Substitutions in a minibinder against a ubiquitin-like domain-containing protein

The starting design is a 67-residue, three-helix minibinder that rests mainly its first and third helices against the target, a ubiquitin-like domain-containing protein from Sar. All complexes here are modelled, and all binding outcomes are predictions drawn from those models, not measurements.

Target sequence: MAAPATAPAMQGAIPFTVTVSKLSGESEDFEGLVADMQMFEFRGRVAKKFEVANFEMLLALGEQTFVPSDDGSSLSELGIGEGSTLVICVMSWVRDLVGSWEPAREDRSEWMAGLKIAEDGTFVCKSGCITDGVLRVLSVSQRQINLKRTCVDPNDHVFLVDEQGGVMKGRCTQSGQTYTLTKQP

Starting binder: GLSRAELIALFHKFLAYYADDFTAEQRRLAVRRYRELLEAKEADGEGEVTEYEFARDFFAILKEVRQ

On binder helix 1, K13 and A16 meet target T150, F14 touches target F40, Y17 lies against target P68, V134 and R136, and Y18 hydrogen-bonds to target D71. Binder D20, in the following loop, forms a salt bridge with target R136. On helix 3, binder Y52, A55 and F59 gather around target F40. Each variant is made from the running best, initially this design, and compared with it. Substitutions always refer to the binder.

1. Q: If the binder carried Y18→W + D20→I, would its predicted binding get stronger? A: No, it would weaken greatly, and the starting design remains the running best. The model cannot place this variant reliably. Tryptophan lacks the hydroxyl that Y18 offers target D71, and isoleucine cannot form a salt bridge with target R136. Either loss could matter.

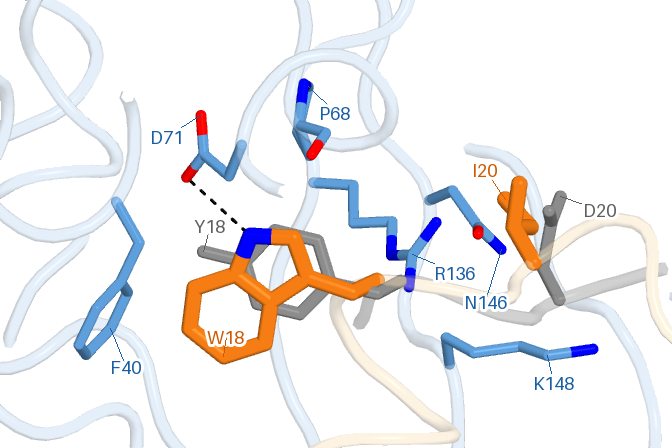
Y18→W + D20→I near target F40, P68, D71, R136 and K148, with old side chains gray, new ones orange and target residues blue. Each close-up shows one of several predicted models, with close polar atoms joined by dashes; a bond that most other predictions lack is treated as absent in the text.

2. Q: Would D20→P likely compromise the binder's hold on the target? A: Unlikely; the hold is predicted to tighten, and this becomes the running best. Proline gives up the salt bridge but lies against target R136 and K148, making a backbone hydrogen bond to K148. Binder Y17 gains one to R136. The rigid ring may set the loop in a shape that favors these bonds.

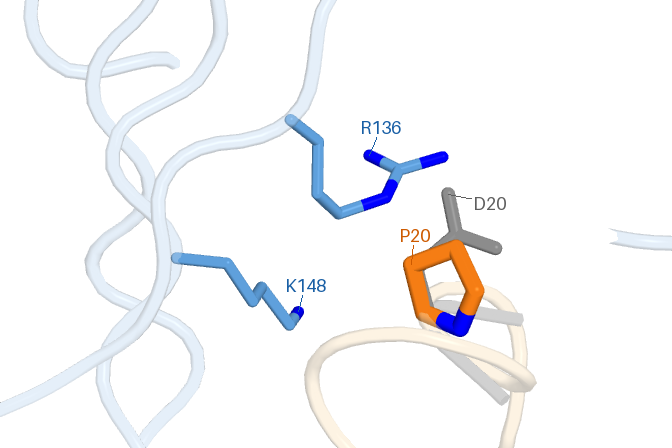
D20→P beside target R136 and K148.

3. Q: Will K13→R + A24→S let the binder engage the target more strongly? A: No, about as strongly in the prediction, so neither is kept. R13 retains the contact with target T150, reaches T122 and forms a salt bridge with D132. On helix 2, S24 replaces a nonpolar contact with target V152 by a hydrogen bond to its backbone. These polar bonds may only repay the cost of displacing water.

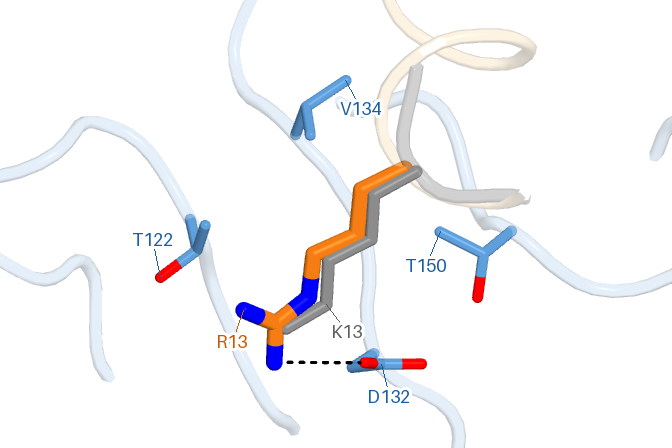
K13→R with target T122, D132, V134 and T150.

4. Q: With Y52→A + A55→G, would modelled binding get stronger? A: Yes, it would, and both enter the running best. A52 still touches target E41 but leaves F40, while G55 only grazes target Q38 and F40. Binder R56 gains a backbone hydrogen bond to Q38. Less bulk may let helix 3 settle closer, though neither substitution can be credited alone.

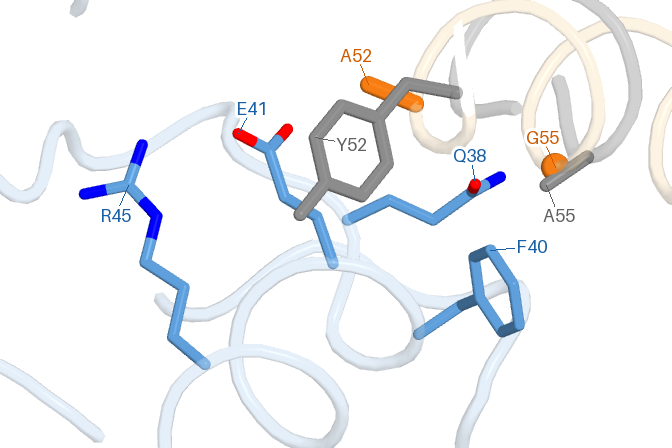
Y52→A + A55→G facing target Q38, F40, E41 and R45.

5. Q: Would E51→H likely compromise the binder's hold? A: Unlikely; the predicted hold stays about the same, and the running best is unchanged. On helix 3, E51 touches target F40 and forms a salt bridge with target K48. Histidine keeps only the F40 contact, which suggests that the charge pair is dispensable.

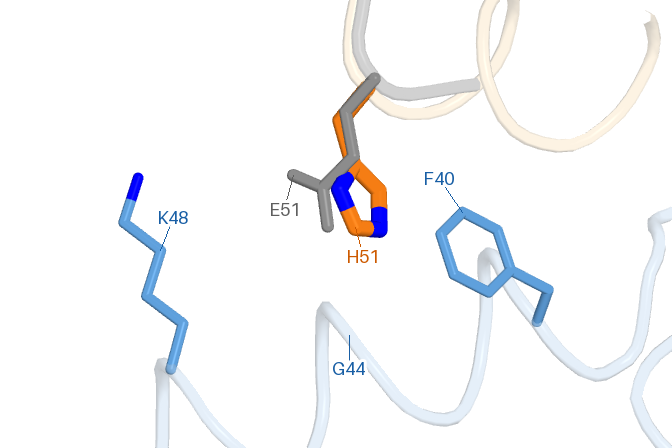
E51→H near target F40, G44 and K48.

6. Q: Will Y17→F + G55→N let the binder engage more strongly? A: No, far less strongly in the model, so both are dropped. F17 preserves the tyrosine's contacts, including the backbone bond to target R136. N55 presses against target F40, while binder F14 loses F40 and binder R56 loses its bond to target Q38. Asparagine may push helix 3 away, although the missing tyrosine hydroxyl could also contribute.

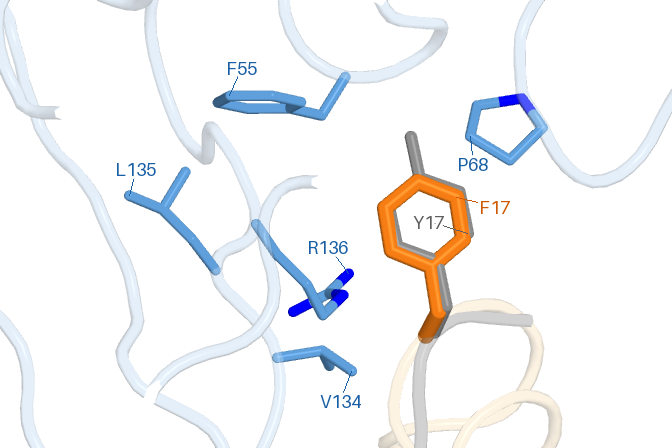
Y17→F among target F55, P68, V134, L135 and R136.

7. Q: If the binder carried A16→M + Y17→E, would predicted binding get stronger? A: No, it would weaken sharply, and the running best stands. No dependable complex emerges. Glutamate would put a charge where Y17 covers nonpolar target P68 and V134, and methionine may be too large where A16 meets target T150. The two effects cannot be separated.

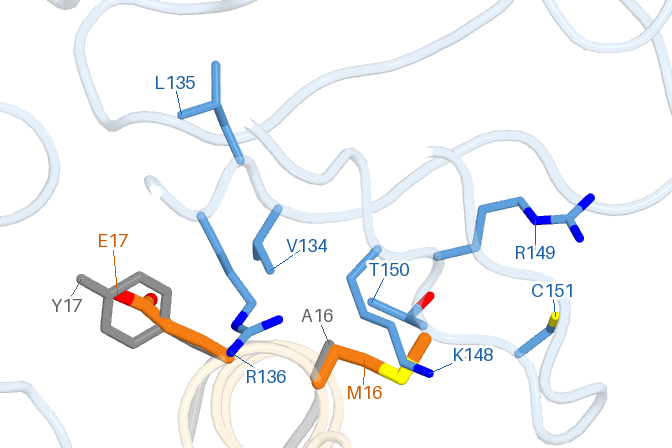
A16→M + Y17→E laid onto the earlier design's pose, near target V134, R136, K148 and T150.

8. Q: Would E51→L + F59→Y likely compromise the hold? A: Yes, severely according to the prediction, and neither is kept. The variant's position on the target is uncertain. Binder F59 normally fits against target F40, D71 and G72, where an added hydroxyl may lack room. Leucine cannot pair with target K48, but histidine gave up that bridge harmlessly, so the loss alone seems an unlikely cause.

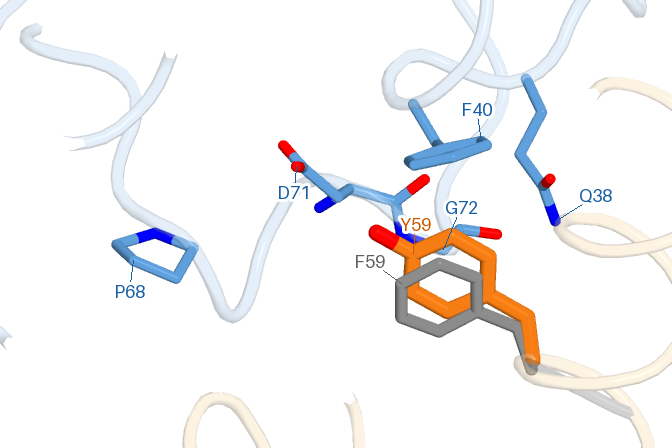
F59→Y laid onto the earlier design's pose, near target Q38, F40, P68, D71 and G72.

9. Q: Will E51→T + G55→W let the binder engage more strongly? A: No, predicted engagement is far weaker, and both are discarded. The model finds no convincing placement. Tryptophan puts a very large side chain where glycine skims target Q38 and F40, so crowding is plausible, as with asparagine. Threonine, which is less suited to helices than glutamate, may share the blame.

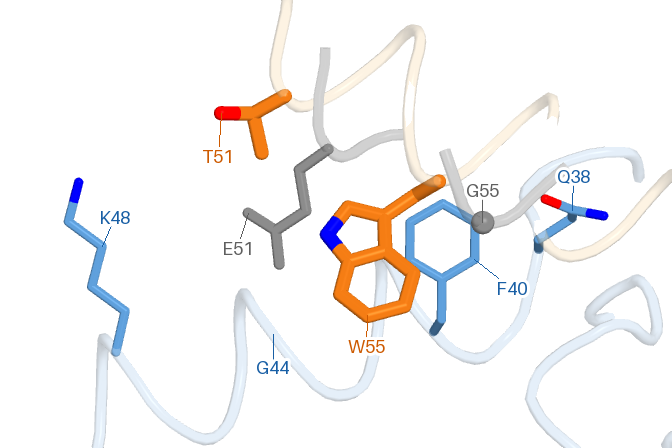
E51→T + G55→W near target Q38, F40, G44 and K48.

10. Q: With P20→Y + R27→F, would computed binding get stronger? A: No, it would weaken instead, so the running best stays. Y20 keeps proline's contacts with target R136 and K148, but binder Y17 loses its backbone bond to R136. On helix 2, F27 trades arginine's hydrogen bond to the target T150 backbone for contact with V152. A less constrained loop is one possible cause.

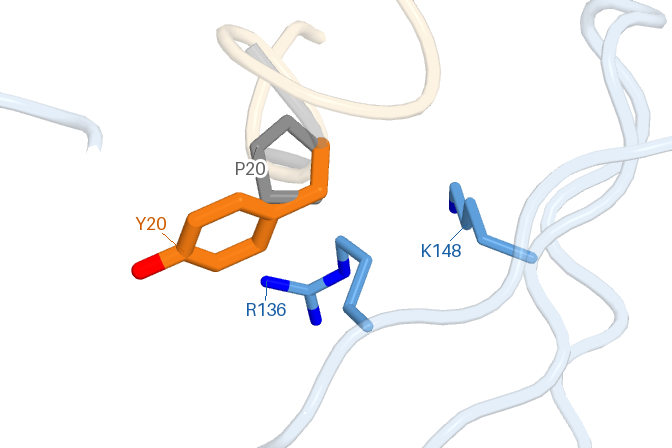
P20→Y beside target R136 and K148.

11. Q: Would F14→V likely compromise the hold? A: Unlikely; the modelled hold is about the same, and valine is not adopted. V14 makes no lasting target contact, but binder Y18 now touches target F40 and hydrogen-bonds to target N54, perhaps compensating for the lost ring. Binder R27 loses its bond to target T150 and sits near the like-charged target K148.

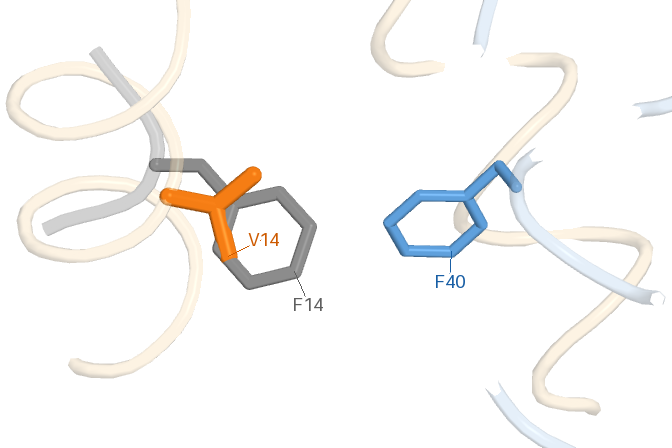
F14→V near target F40.

12. Q: Will F14→M + E51→H let the binder engage more strongly? A: Yes, more strongly in the prediction, and both join the running best. M14 and H51 each maintain contact with target F40, and binder Y18 and F54 now reach it too. Since E51→H alone changed little, the gain probably comes from methionine or from the combination. Its flexible chain may let neighbors close around F40 without surrendering its own contact, as valine did.

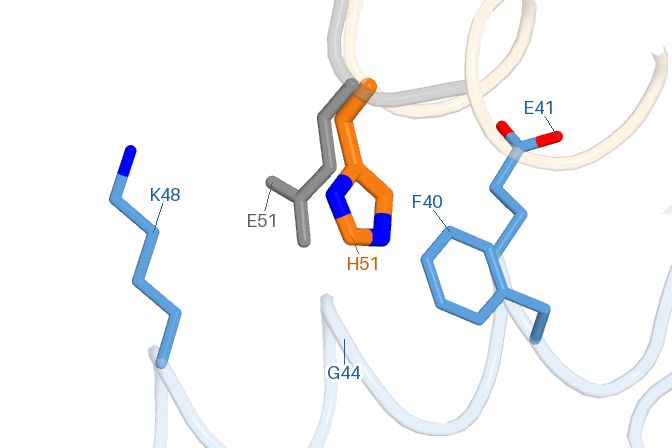
E51→H with target F40, E41, G44 and K48.

13. Q: If the binder carried Y17→W, would predicted binding get stronger? A: No, it would weaken, and tyrosine stays. Tryptophan still covers target P68, V134 and R136 and extends to target N54 and F55, but the backbone bond to R136 disappears. The larger ring may displace the binder's backbone, costing more than the added contact returns.

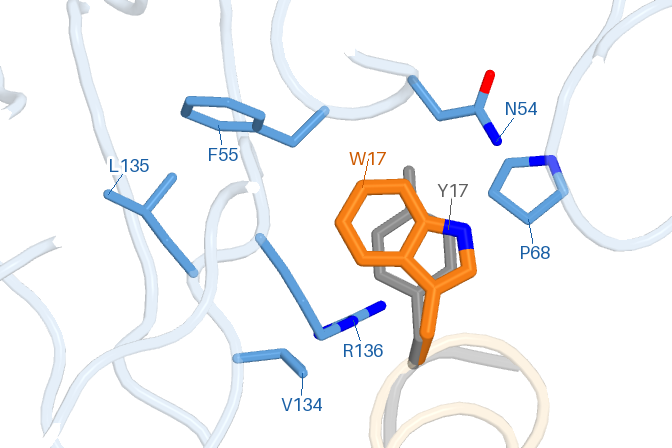
Y17→W among target N54, F55, P68, V134 and R136.

14. Q: Would K13→R + T23→S likely compromise the hold? A: Unlikely; it is expected to stay about the same, so neither is carried forward. K13 touches target T122, V134 and T150, whereas R13 touches only V134, this time without a salt bridge. Loop position 23 has no persistent target contact with either side chain. Lysine and arginine appear roughly interchangeable here.

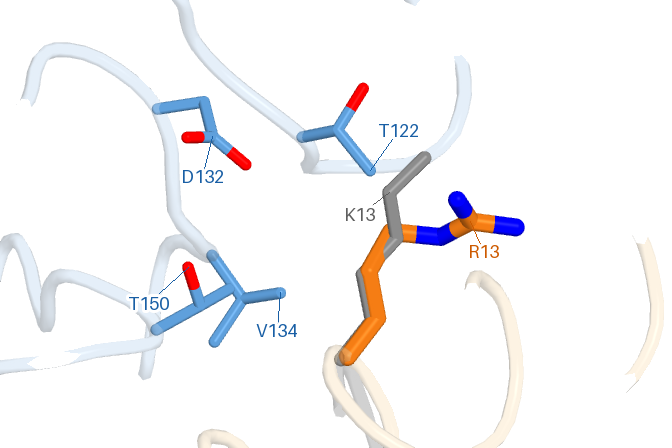
K13→R near target T122, D132, V134 and T150.

15. Q: Will R27→Q + L29→E let the binder engage more strongly? A: No, about as strongly in the model, and the running best is unchanged. Like arginine, Q27 only brushes target T150 and C151, adding a light touch on V152. Position 29 stays off the interface, and binder F54 loses contact with target F40. Both substituted positions seem too peripheral to matter much.

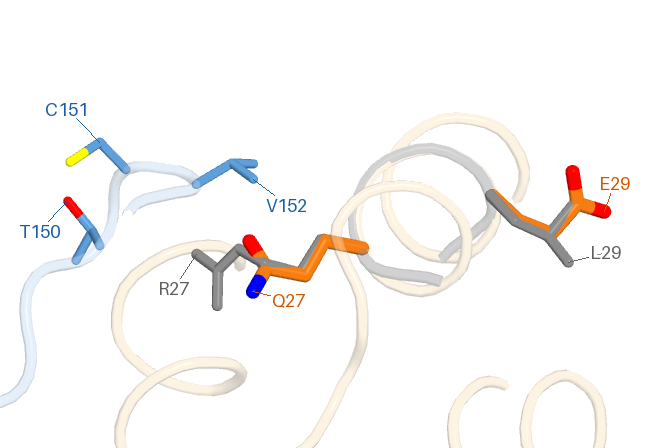
R27→Q + L29→E near target T150, C151 and V152.

The best design overall is variant 12, carrying F14→M + D20→P + E51→H + Y52→A + A55→G. It is predicted to bind far better than the start, with a confidently modelled interface.

Final binder: GLSRAELIALFHKMLAYYAPDFTAEQRRLAVRRYRELLEAKEADGEGEVTHAEFGRDFFAILKEVRQ

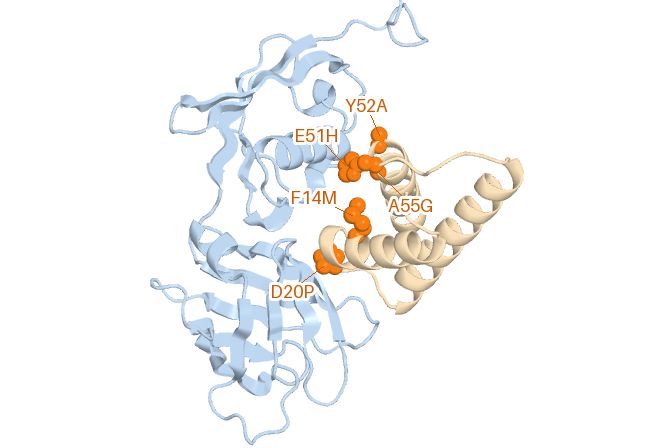
The whole final complex, with the target pale blue, the binder pale orange and side chains that differ from the start as orange spheres.

The predictions favor surrounding target F40 with mostly nonpolar or aromatic side chains, here binder M14, Y18, H51, F54 and F59. They favor small residues at binder 52 and 55, taken together, facing target Q38, F40 and E41. Tyrosine suits binder 17, over target P68 and V134, and binder 18, which hydrogen-bonds to target N54 and D71. Proline suits binder 20, beside target R136 and K148. Each design that is predicted to improve keeps or adds backbone hydrogen bonds at this loop, whereas salt bridges at binder 13, 20 and 51 appear optional.

The clearest thing to avoid is tryptophan at binder 17. Bulk at 55, charge at 17, replacing Y18 or P20, and a hydroxyl on F59 also look risky, though each appears only alongside another substitution.